An arginine on a strand, flanked by a histidine-bearing loop and lying near a helix with a second arginine, marks this site on bacterial 2-C-methyl-D-erythritol 2,4-cyclodiphosphate synthase. The binder is a 64-residue minibinder. All structures and binding changes here are computed predictions, not measurements.

The target sequence is MKKTAATNTQASHGNAAPASGNAVPRVDPLPRIGNGFDVHALAPGLPFFLGGVRIAHSKGCIAHSDGDCLLHALCDAMLGALALGDIGKHFPDTSDEYKGIDSKILLKKTYELIRKAGYIPGNVDCTVYLQAPKISHRIPEMRAVIAGILEMAPDAVSIKATTTERLGFVGREEGIAVQVTVLLWPEG

The starting binder is MSTLTKEQKAALRKKAKALTAQAIAFSSELDSMPGDDDDEDKIQLTLLLDQIVETLDAIKKVLQ

Modelled complex:
């Protein structure tokens, strides 16, 4: 919560909103939420990348990039918060520039886009739907990688993993699904 | 500069791929063993196996 005010500067740091009752309406930029949801098929013999880390597993994601479903959903959430479309609009599969790319680079580019739009990340909340492998041991590292790229404290990045109890395409180990919600703050 | 020929690099990449497959099989067998998921040895071995696979990725990249 940020105080803005017609109050004296002696009383508070950096108030944004003037006192009510002024003749001119004031519009302050609001924080924005975004949601991303991404799904990738898993195929044998591909490397498995998730949250910016390499995990030993017999299957990996089918994708034009390195297939990092968590980072892709995070990009979608950040772009969605600003109504800028999705990752495919900004990093199209038809471009040789992005073929095989490390998704940490895509996340950094997305961060630069939101910074140019005048916003910074507040917090990130991720849910990974994955039957196998177990990833809980790597979550602290994923949090550190994401926080480092987005210039956030690690405790502002939450990652949770769940199976779907052997139900559906996640439970049959045919794919991974990730949902991400972000809060973006106006940079002020 | 590299003195490895294309044929030598291809042979070494084949060895690196085989080692990667063995590390993944090791990790899969470890994951299937009964016991406590919070076992300190299981956690440490899982982290080391992930690191082995990541190092083998780097080896394959050098050999491209």
């Amino acid at each position: 919560m940020k105080k803005t005010a017609a109050t004296n500067t002696q009383a508070s740091h950096g108030n944004a909103a003037p006192a009510s009752g002024n003749a001119v309406p004031r519009v302050d930029p609001l924080p924005r939420i975004g949601n991303g949801f991404d799904v990738h098929a898993l195929a044998p013999g591909l490397p498995f990348f998730l949250g910016g880390v390499r995990i030993a597993h017999s299957k990996g994601c089918i994708a034009h990039s390195d297939g990092d479903c968590l980072l892709h959903a995070l990009c979608d959430a950040m772009l969605g918060a600003l109504a800028l479309g999705d990752i495919g609009k900004h990093f199209p599969d038809t471009s040789d520039e992005y073929k095989g790319i490390d998704s940490k680079i895509l996340l950094k580019k997305t961060y630069e886009l939101i910074r140019k739009a005048g916003y910074i990340p507040g917090n990130v909340d991720c849910t990974v739907y994955l039957q196998a492998p177990k990833i809980s041991h790597r979550i602290p590292e994923m949090r550190a990688v994401i926080a480092g790229i987005l210039e956030m404290a690690p405790d502002a990045v939450s990652i949770k993993a769940t199976t779907t109890e052997r139900l559906g395409f996640v439970g049959r180990e045919e794919g991974i699904a990730v949902q991400v919600t972000v809060l973006l703050w106006p940079e002020g | 500069m590299s003195t490895l020929t294309k044929e030598q690099k291809a042979a070494l990449r084949k060895k690196a791929k085989a080692l990667t497959a063995q590390a993944i099989a090791f990790s899969s067998e470890l994951d299937s063993m009964p016991g406590d998921d919070d076992d300190e040895d299981k956690i440490q071995l899982t982290l080391l196996l992930d690191q082995i696979v990541e190092t083998l990725d780097a080896i394959k990249k050098v050999l491209q």

Each trial mutates the parent sequence, meaning the best design so far.

## Trial 1: I43F/D50Q

In the binder's second helix, Ile43 rests against target His137. Binder Asp50 touches target Ile55, hydrogen-bonds to the Ala56 backbone and forms a salt bridge with Arg138. Can you order I43F/D50Q without worrying about losing binding?

No, predicted binding drops, and the variant cannot be placed reliably. Either the lost charge or the bulkier ring could be responsible.

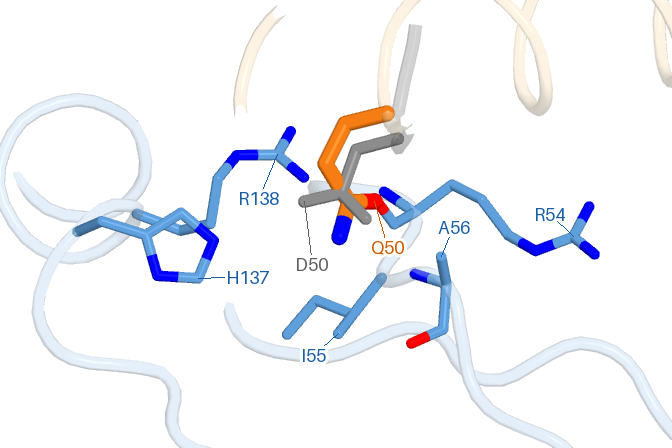
D50Q near target Ile55, Ala56 and Arg138, with the old side chain gray, the new one orange and target residues blue. Throughout, dashed lines are the polar contacts of just the one model drawn; the description keeps to bonds found in a majority of the models.

## Trial 2: D31H/Q51K

Binder Asp31, in the first helix, grazes target Pro133, while Gln51 in the second has no lasting contact. What is the expected affinity change for D31H/Q51K?

A predicted increase, and both mutations enter the parent sequence. Neither new residue touches the target steadily, so contacts do not explain the gain.

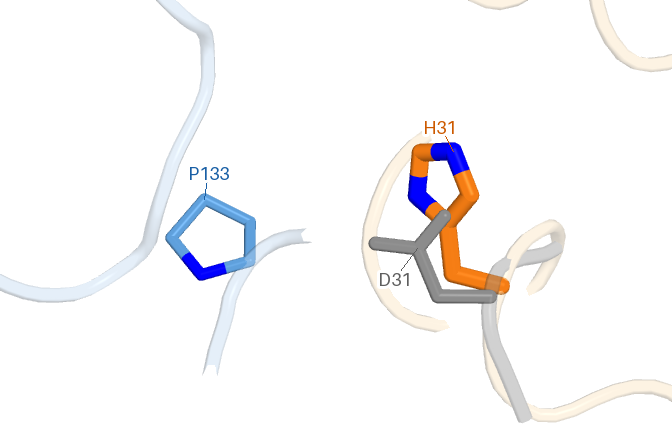
D31H beside target Pro133.

## Trial 3: D57Y

Binder Asp57, further along the second helix, forms a salt bridge with target Arg54. What is the likely effect of D57Y?

Likely a large loss in binding, with no dependable pose. Tyrosine could stack against arginine, but that apparently cannot replace the charge pair.

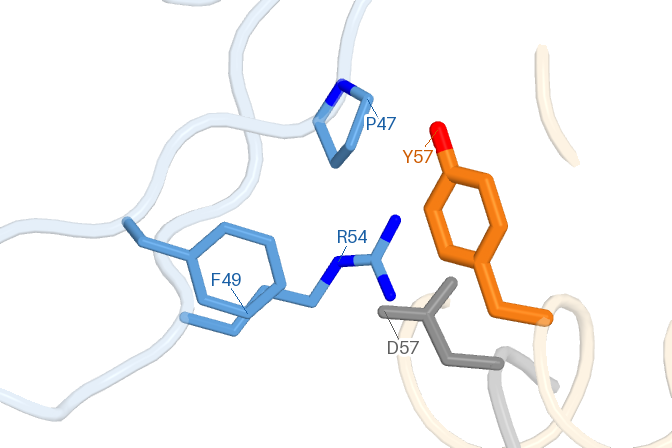
D57Y near target Pro47, Phe49 and Arg54.

## Trial 4: D57G

Glycine removes the side chain that pairs with target Arg54. Does D57G help or harm binding?

It harms predicted binding badly, and the pose is again uncertain. Glycine can loosen a helix, but the loss it shares with tyrosine points to the missing carboxylate.

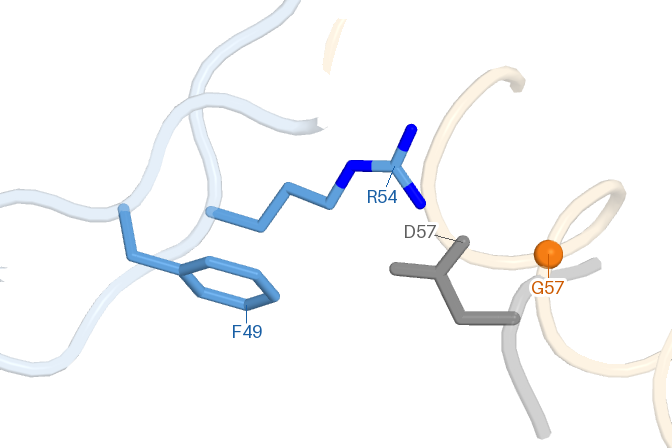
D57G near target Phe49 and Arg54.

## Trial 5: T46L

Binder Thr46, in the second helix, lies against target His137. Can you order T46L without risking binding?

Yes, predicted binding improves greatly, and the mutation is kept. Leu46 still meets target His137, while binder Ile24 gains target Ala56 and binder His31 settles against target Pro133 and Lys134. Leucine probably covers the histidine ring better and favors the helix, seating the whole binder more closely.

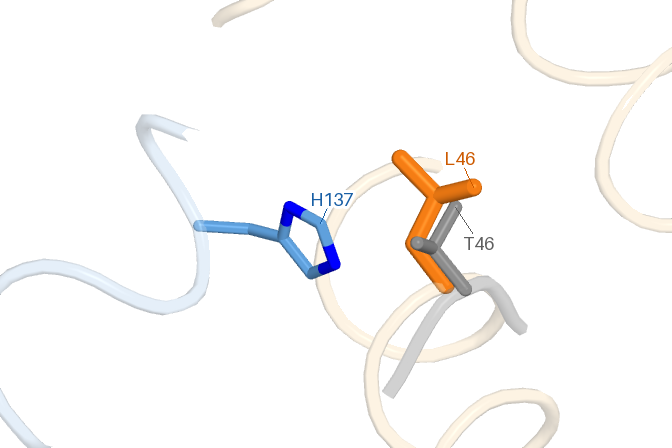
T46L beside target His137.

## Trial 6: D50Q/D57W

Binder Asp50 now hydrogen-bonds to target His137 alongside its earlier contacts, and binder Asp57 still pairs with target Arg54. What affinity change do you expect for D50Q/D57W?

A large predicted decrease, with no trustworthy placement. Neither new side chain can form a salt bridge with arginine, though their separate costs are unknown.

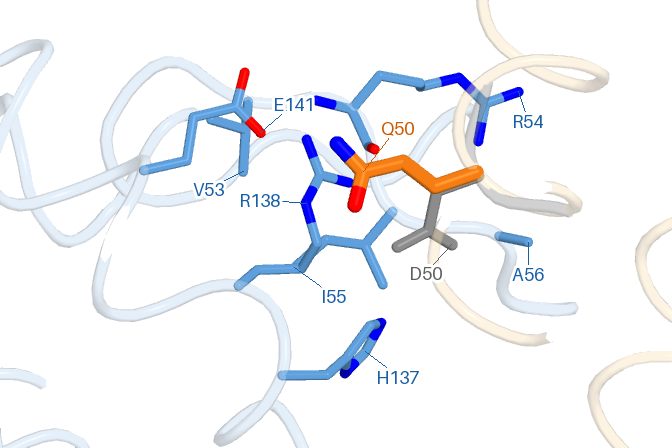
D50Q, laid onto the parent's pose, near target Ile55, Ala56, His137 and Arg138.

## Trial 7: D38S/L46E

Binder Asp38 sits in a loop with no steady target contact, and Leu46 covers target His137. What is the likely effect of D38S/L46E?

Likely a large loss in binding. Ser38 makes no steady contact either, and Glu46 only brushes the histidine. Binder Ile24, His31 and Asp37 lose their packing against target Ala56, Pro133 and Lys134, respectively. A charge replacing leucine is the more plausible cause, although it is not tested alone.

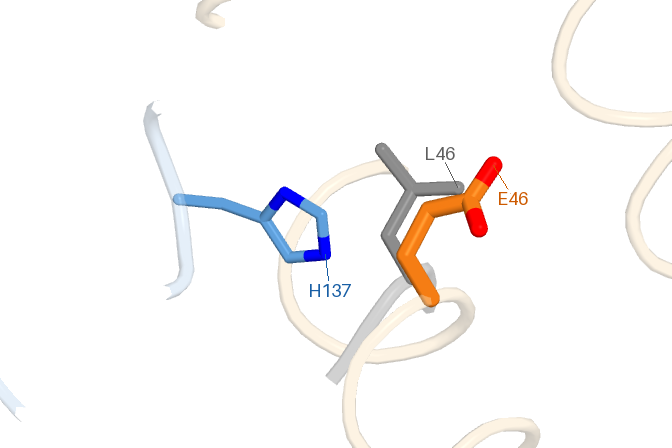
L46E beside target His137.

## Trial 8: A10K

Binder Ala10 lies early in the first helix, away from the target. Does A10K help or harm?

Neither, really: predicted binding stays about level, and the parent sequence stands. The lysine finds no partner, presumably because it is too distant.

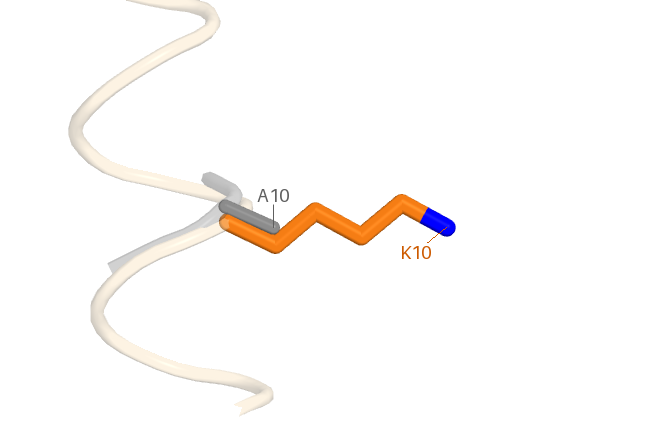
A10K, with no target residue close enough to draw.

## Trial 9: L4F

Binder Leu4, in the N-terminal loop, makes no lasting target contact. Can you order L4F without losing binding?

Yes, predicted binding holds steady, though the mutation is not kept. The ring also stays clear of the target.

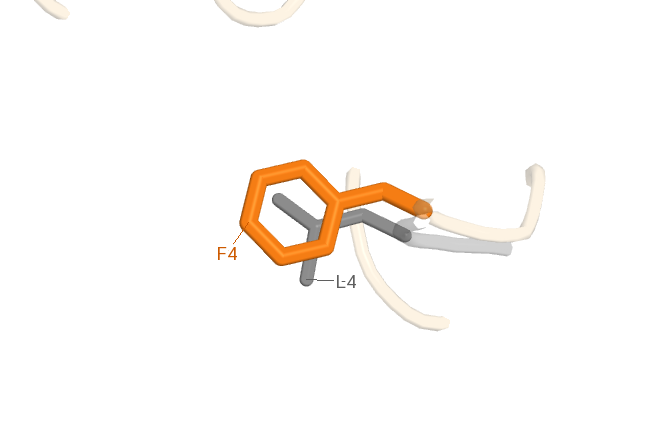
L4F, with no target residue nearby to show.

## Trial 10: L49N

Binder Leu49, in the second helix, only skims target Ala56. What is the expected affinity change for L49N?

A predicted decrease. Asn49 skims the same residue, so contacts offer no explanation. Leucine may instead support the binder's own helical packing.

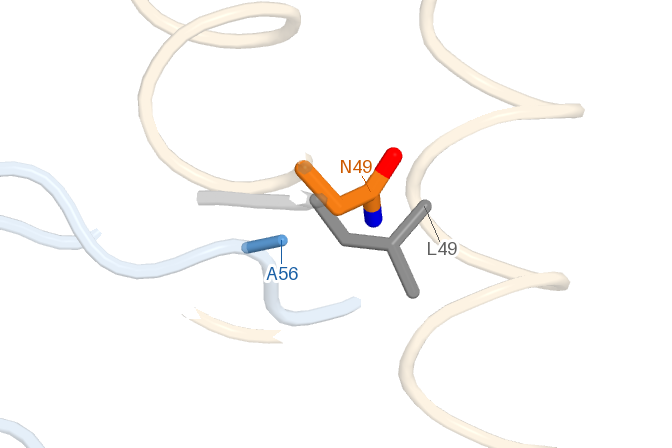
L49N near target Ala56.

## Trial 11: H31D

Binder His31 leans on target Pro133 and Lys134. What is the likely effect of H31D, which restores the starting residue?

Likely a large loss in binding. Asp31 touches target Lys134 and makes hydrogen bonds with it involving backbone atoms, but leaves Pro133. The histidine ring's fit against proline seems worth more than these polar contacts.

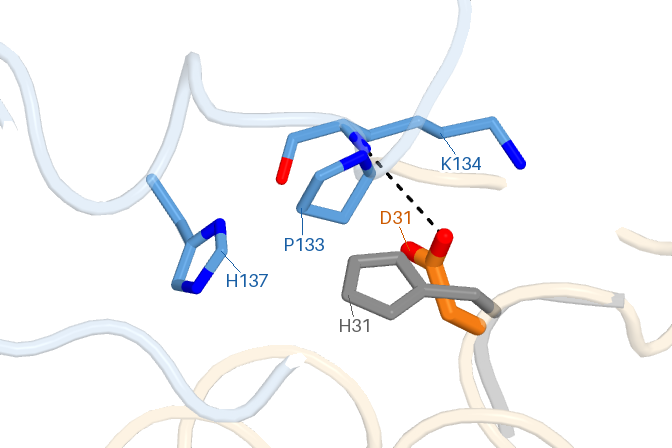
H31D near target Pro133, Lys134 and His137.

## Trial 12: I24A

Binder Ile24, in the first helix, spans the target loop of Ala56, His57 and Ser58. Does I24A help or harm?

It harms predicted binding. Ala24 reaches only target His57, probably covering too little of the loop. Binder Asp57 also packs against target Arg54, and binder Lys60 comes near that like charge.

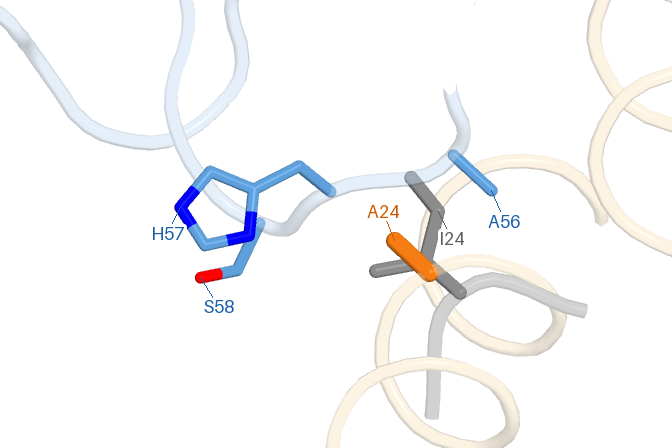
I24A beside target Ala56, His57 and Ser58.

## Trial 13: D57F

Phenylalanine puts a nonpolar ring where binder Asp57 pairs with target Arg54. Can you order D57F without worry?

No, predicted binding falls steeply, and no reliable pose emerges. As with tyrosine and glycine, the lost charge is the simplest explanation.

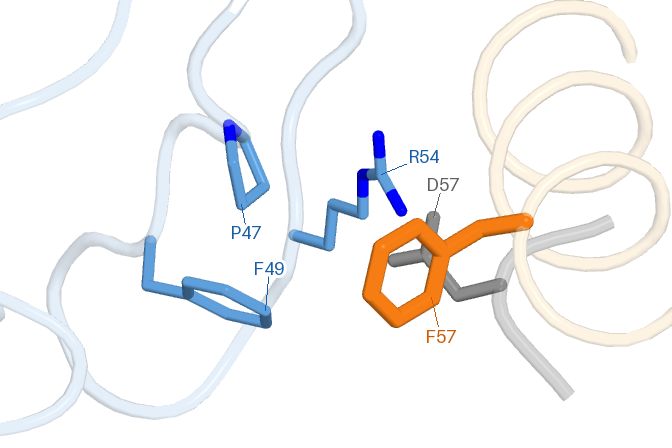
D57F near target Pro47, Phe49 and Arg54.

## Trial 14: H31N/V53L

Binder His31 meets target Pro133 and Lys134, while Val53 in the second helix sits against target Arg54 and Ala56. What affinity change do you expect for H31N/V53L?

A large predicted decrease. Asn31 merely grazes target Lys134, and Leu53 keeps valine's partners. Binder Ile24 loses target Ala56, while binder Glu54 pairs with target Arg138 but nears the like-charged Glu141. Losing the ring fits the H31D result, though the larger leucine may also shift the binder.

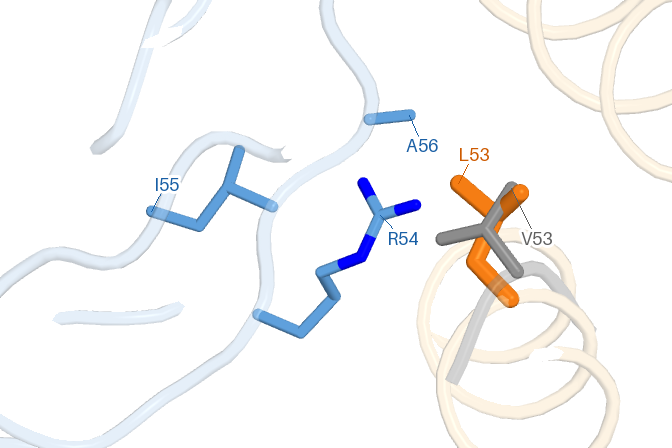
V53L near target Arg54, Ile55 and Ala56.

## Trial 15: I24A/E54D

Binder Ile24 covers the target's Ala56 to Ser58 loop, and binder Glu54 lies along target Arg54. What is the likely effect of I24A/E54D?

Likely a large loss in binding. Ala24 retains only target His57, and Asp54 still touches the arginine. Binder Ser27 gains a hydrogen bond to the target Ala56 backbone, while binder Lys60 again approaches target Arg54. The drop exceeds that of I24A alone, suggesting that shortening the acid adds a cost.

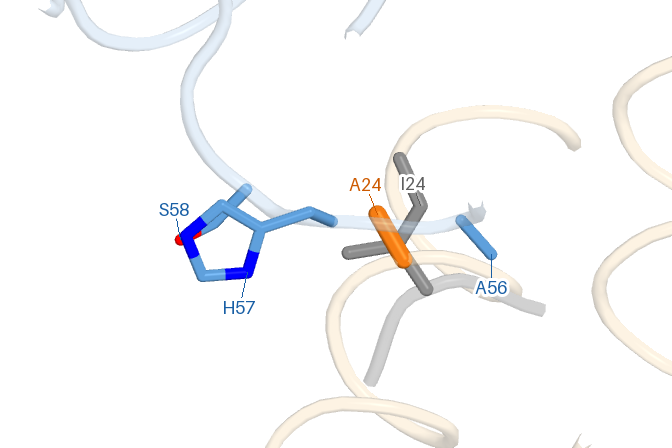
I24A beside target Ala56, His57 and Ser58.

## Trial 16: I24T/L49F

Binder Ile24 and Leu49 both reach target Ala56, the leucine only faintly. Does I24T/L49F help or harm?

It harms predicted binding. Thr24 keeps target His57 and Ser58 but loses Ala56, which Phe49 only brushes. Thinner coverage of the loop would fit the alanine result, but either mutation could contribute.

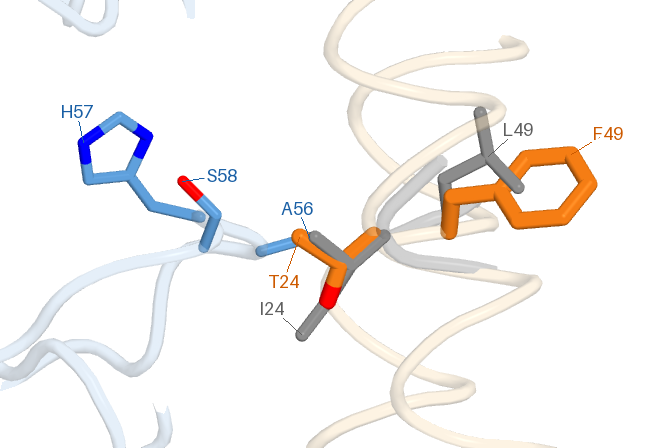
I24T and L49F near target Ala56, His57 and Ser58.

## Trial 17: D50F/D57E

Binder Asp50 and Asp57 pair with target Arg138 and Arg54, respectively. Can you order D50F/D57E without risking binding?

No, predicted binding drops sharply, and the placement is unreliable. Phenylalanine cannot make aspartate's polar bonds, while glutamate keeps the charge but lengthens its reach. Whether glutamate alone would be tolerated remains open.

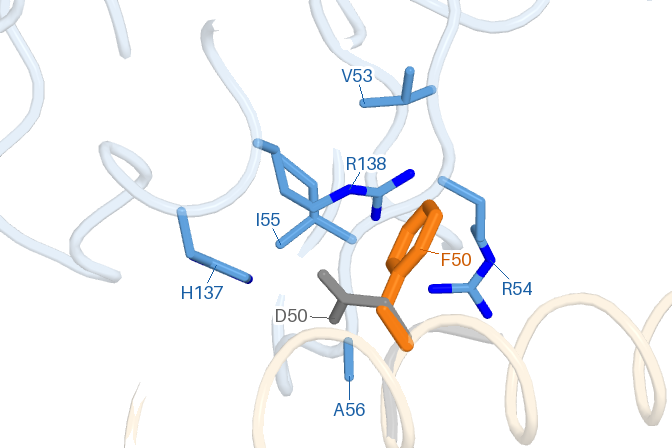
D50F, laid onto the parent's pose, near target Ile55, Ala56, His137 and Arg138.

## Trial 18: L47I

Binder Leu47, in the second helix, touches target His137. What is the expected affinity change for L47I?

A predicted increase, and the mutation is kept. Ile47 still meets the histidine, and binder Lys51 now forms a salt bridge with target Glu141, despite nearing the positive Arg138. The altered branching may nudge the helix into a position that allows this pair.

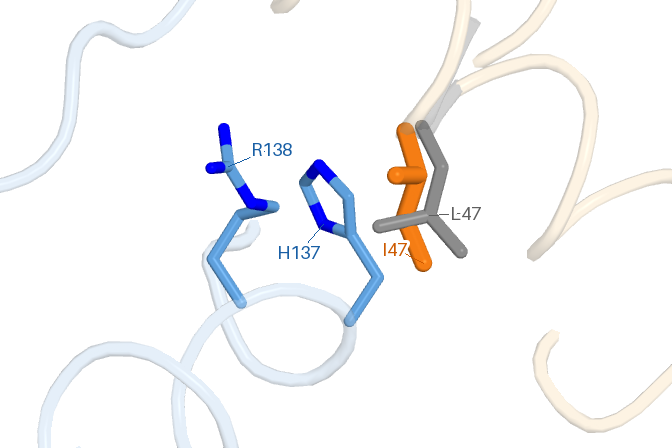
L47I near target His137 and Arg138.

## What this target wants

The best design carries D31H/T46L/L47I/Q51K. It has a confidently modelled interface and is predicted to bind far better than the start.

Its sequence is MSTLTKEQKAALRKKAKALTAQAIAFSSELHSMPGDDDDEDKIQLLILLDKIVETLDAIKKVLQ

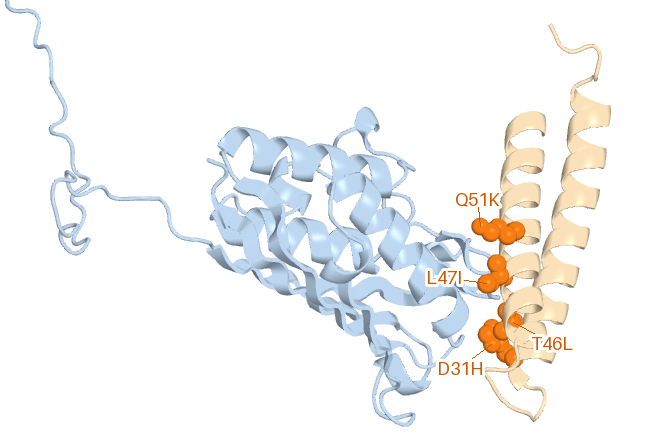
The final complex, with the target pale blue, the binder pale orange and side chains that differ from the start as orange spheres.

The predictions favor binder aspartates facing the target's arginines: Asp57 at Arg54, and Asp50 at Arg138, where it also bonds to His137 and the Ala56 backbone. The evidence is firmer for Asp57, since Asp50 is never mutated alone.

Around these acids they favor close packing. Binder Leu46 and Ile47 cover target His137, binder Ile24 spans the target's Ala56 to Ser58 loop, and the ring of binder His31 meets target Pro133 and Lys134. Binder Val53 and Glu54 lie against target Arg54, while binder Asp37 and Lys51 pair with target Lys134 and Glu141, respectively.

They argue against neutral residues at binder position 57 and probably 50, smaller side chains at 24 and 31, asparagine at 49 and probably an acid at 46. The mutations tried at binder positions 4 and 10, away from the target, make little predicted difference.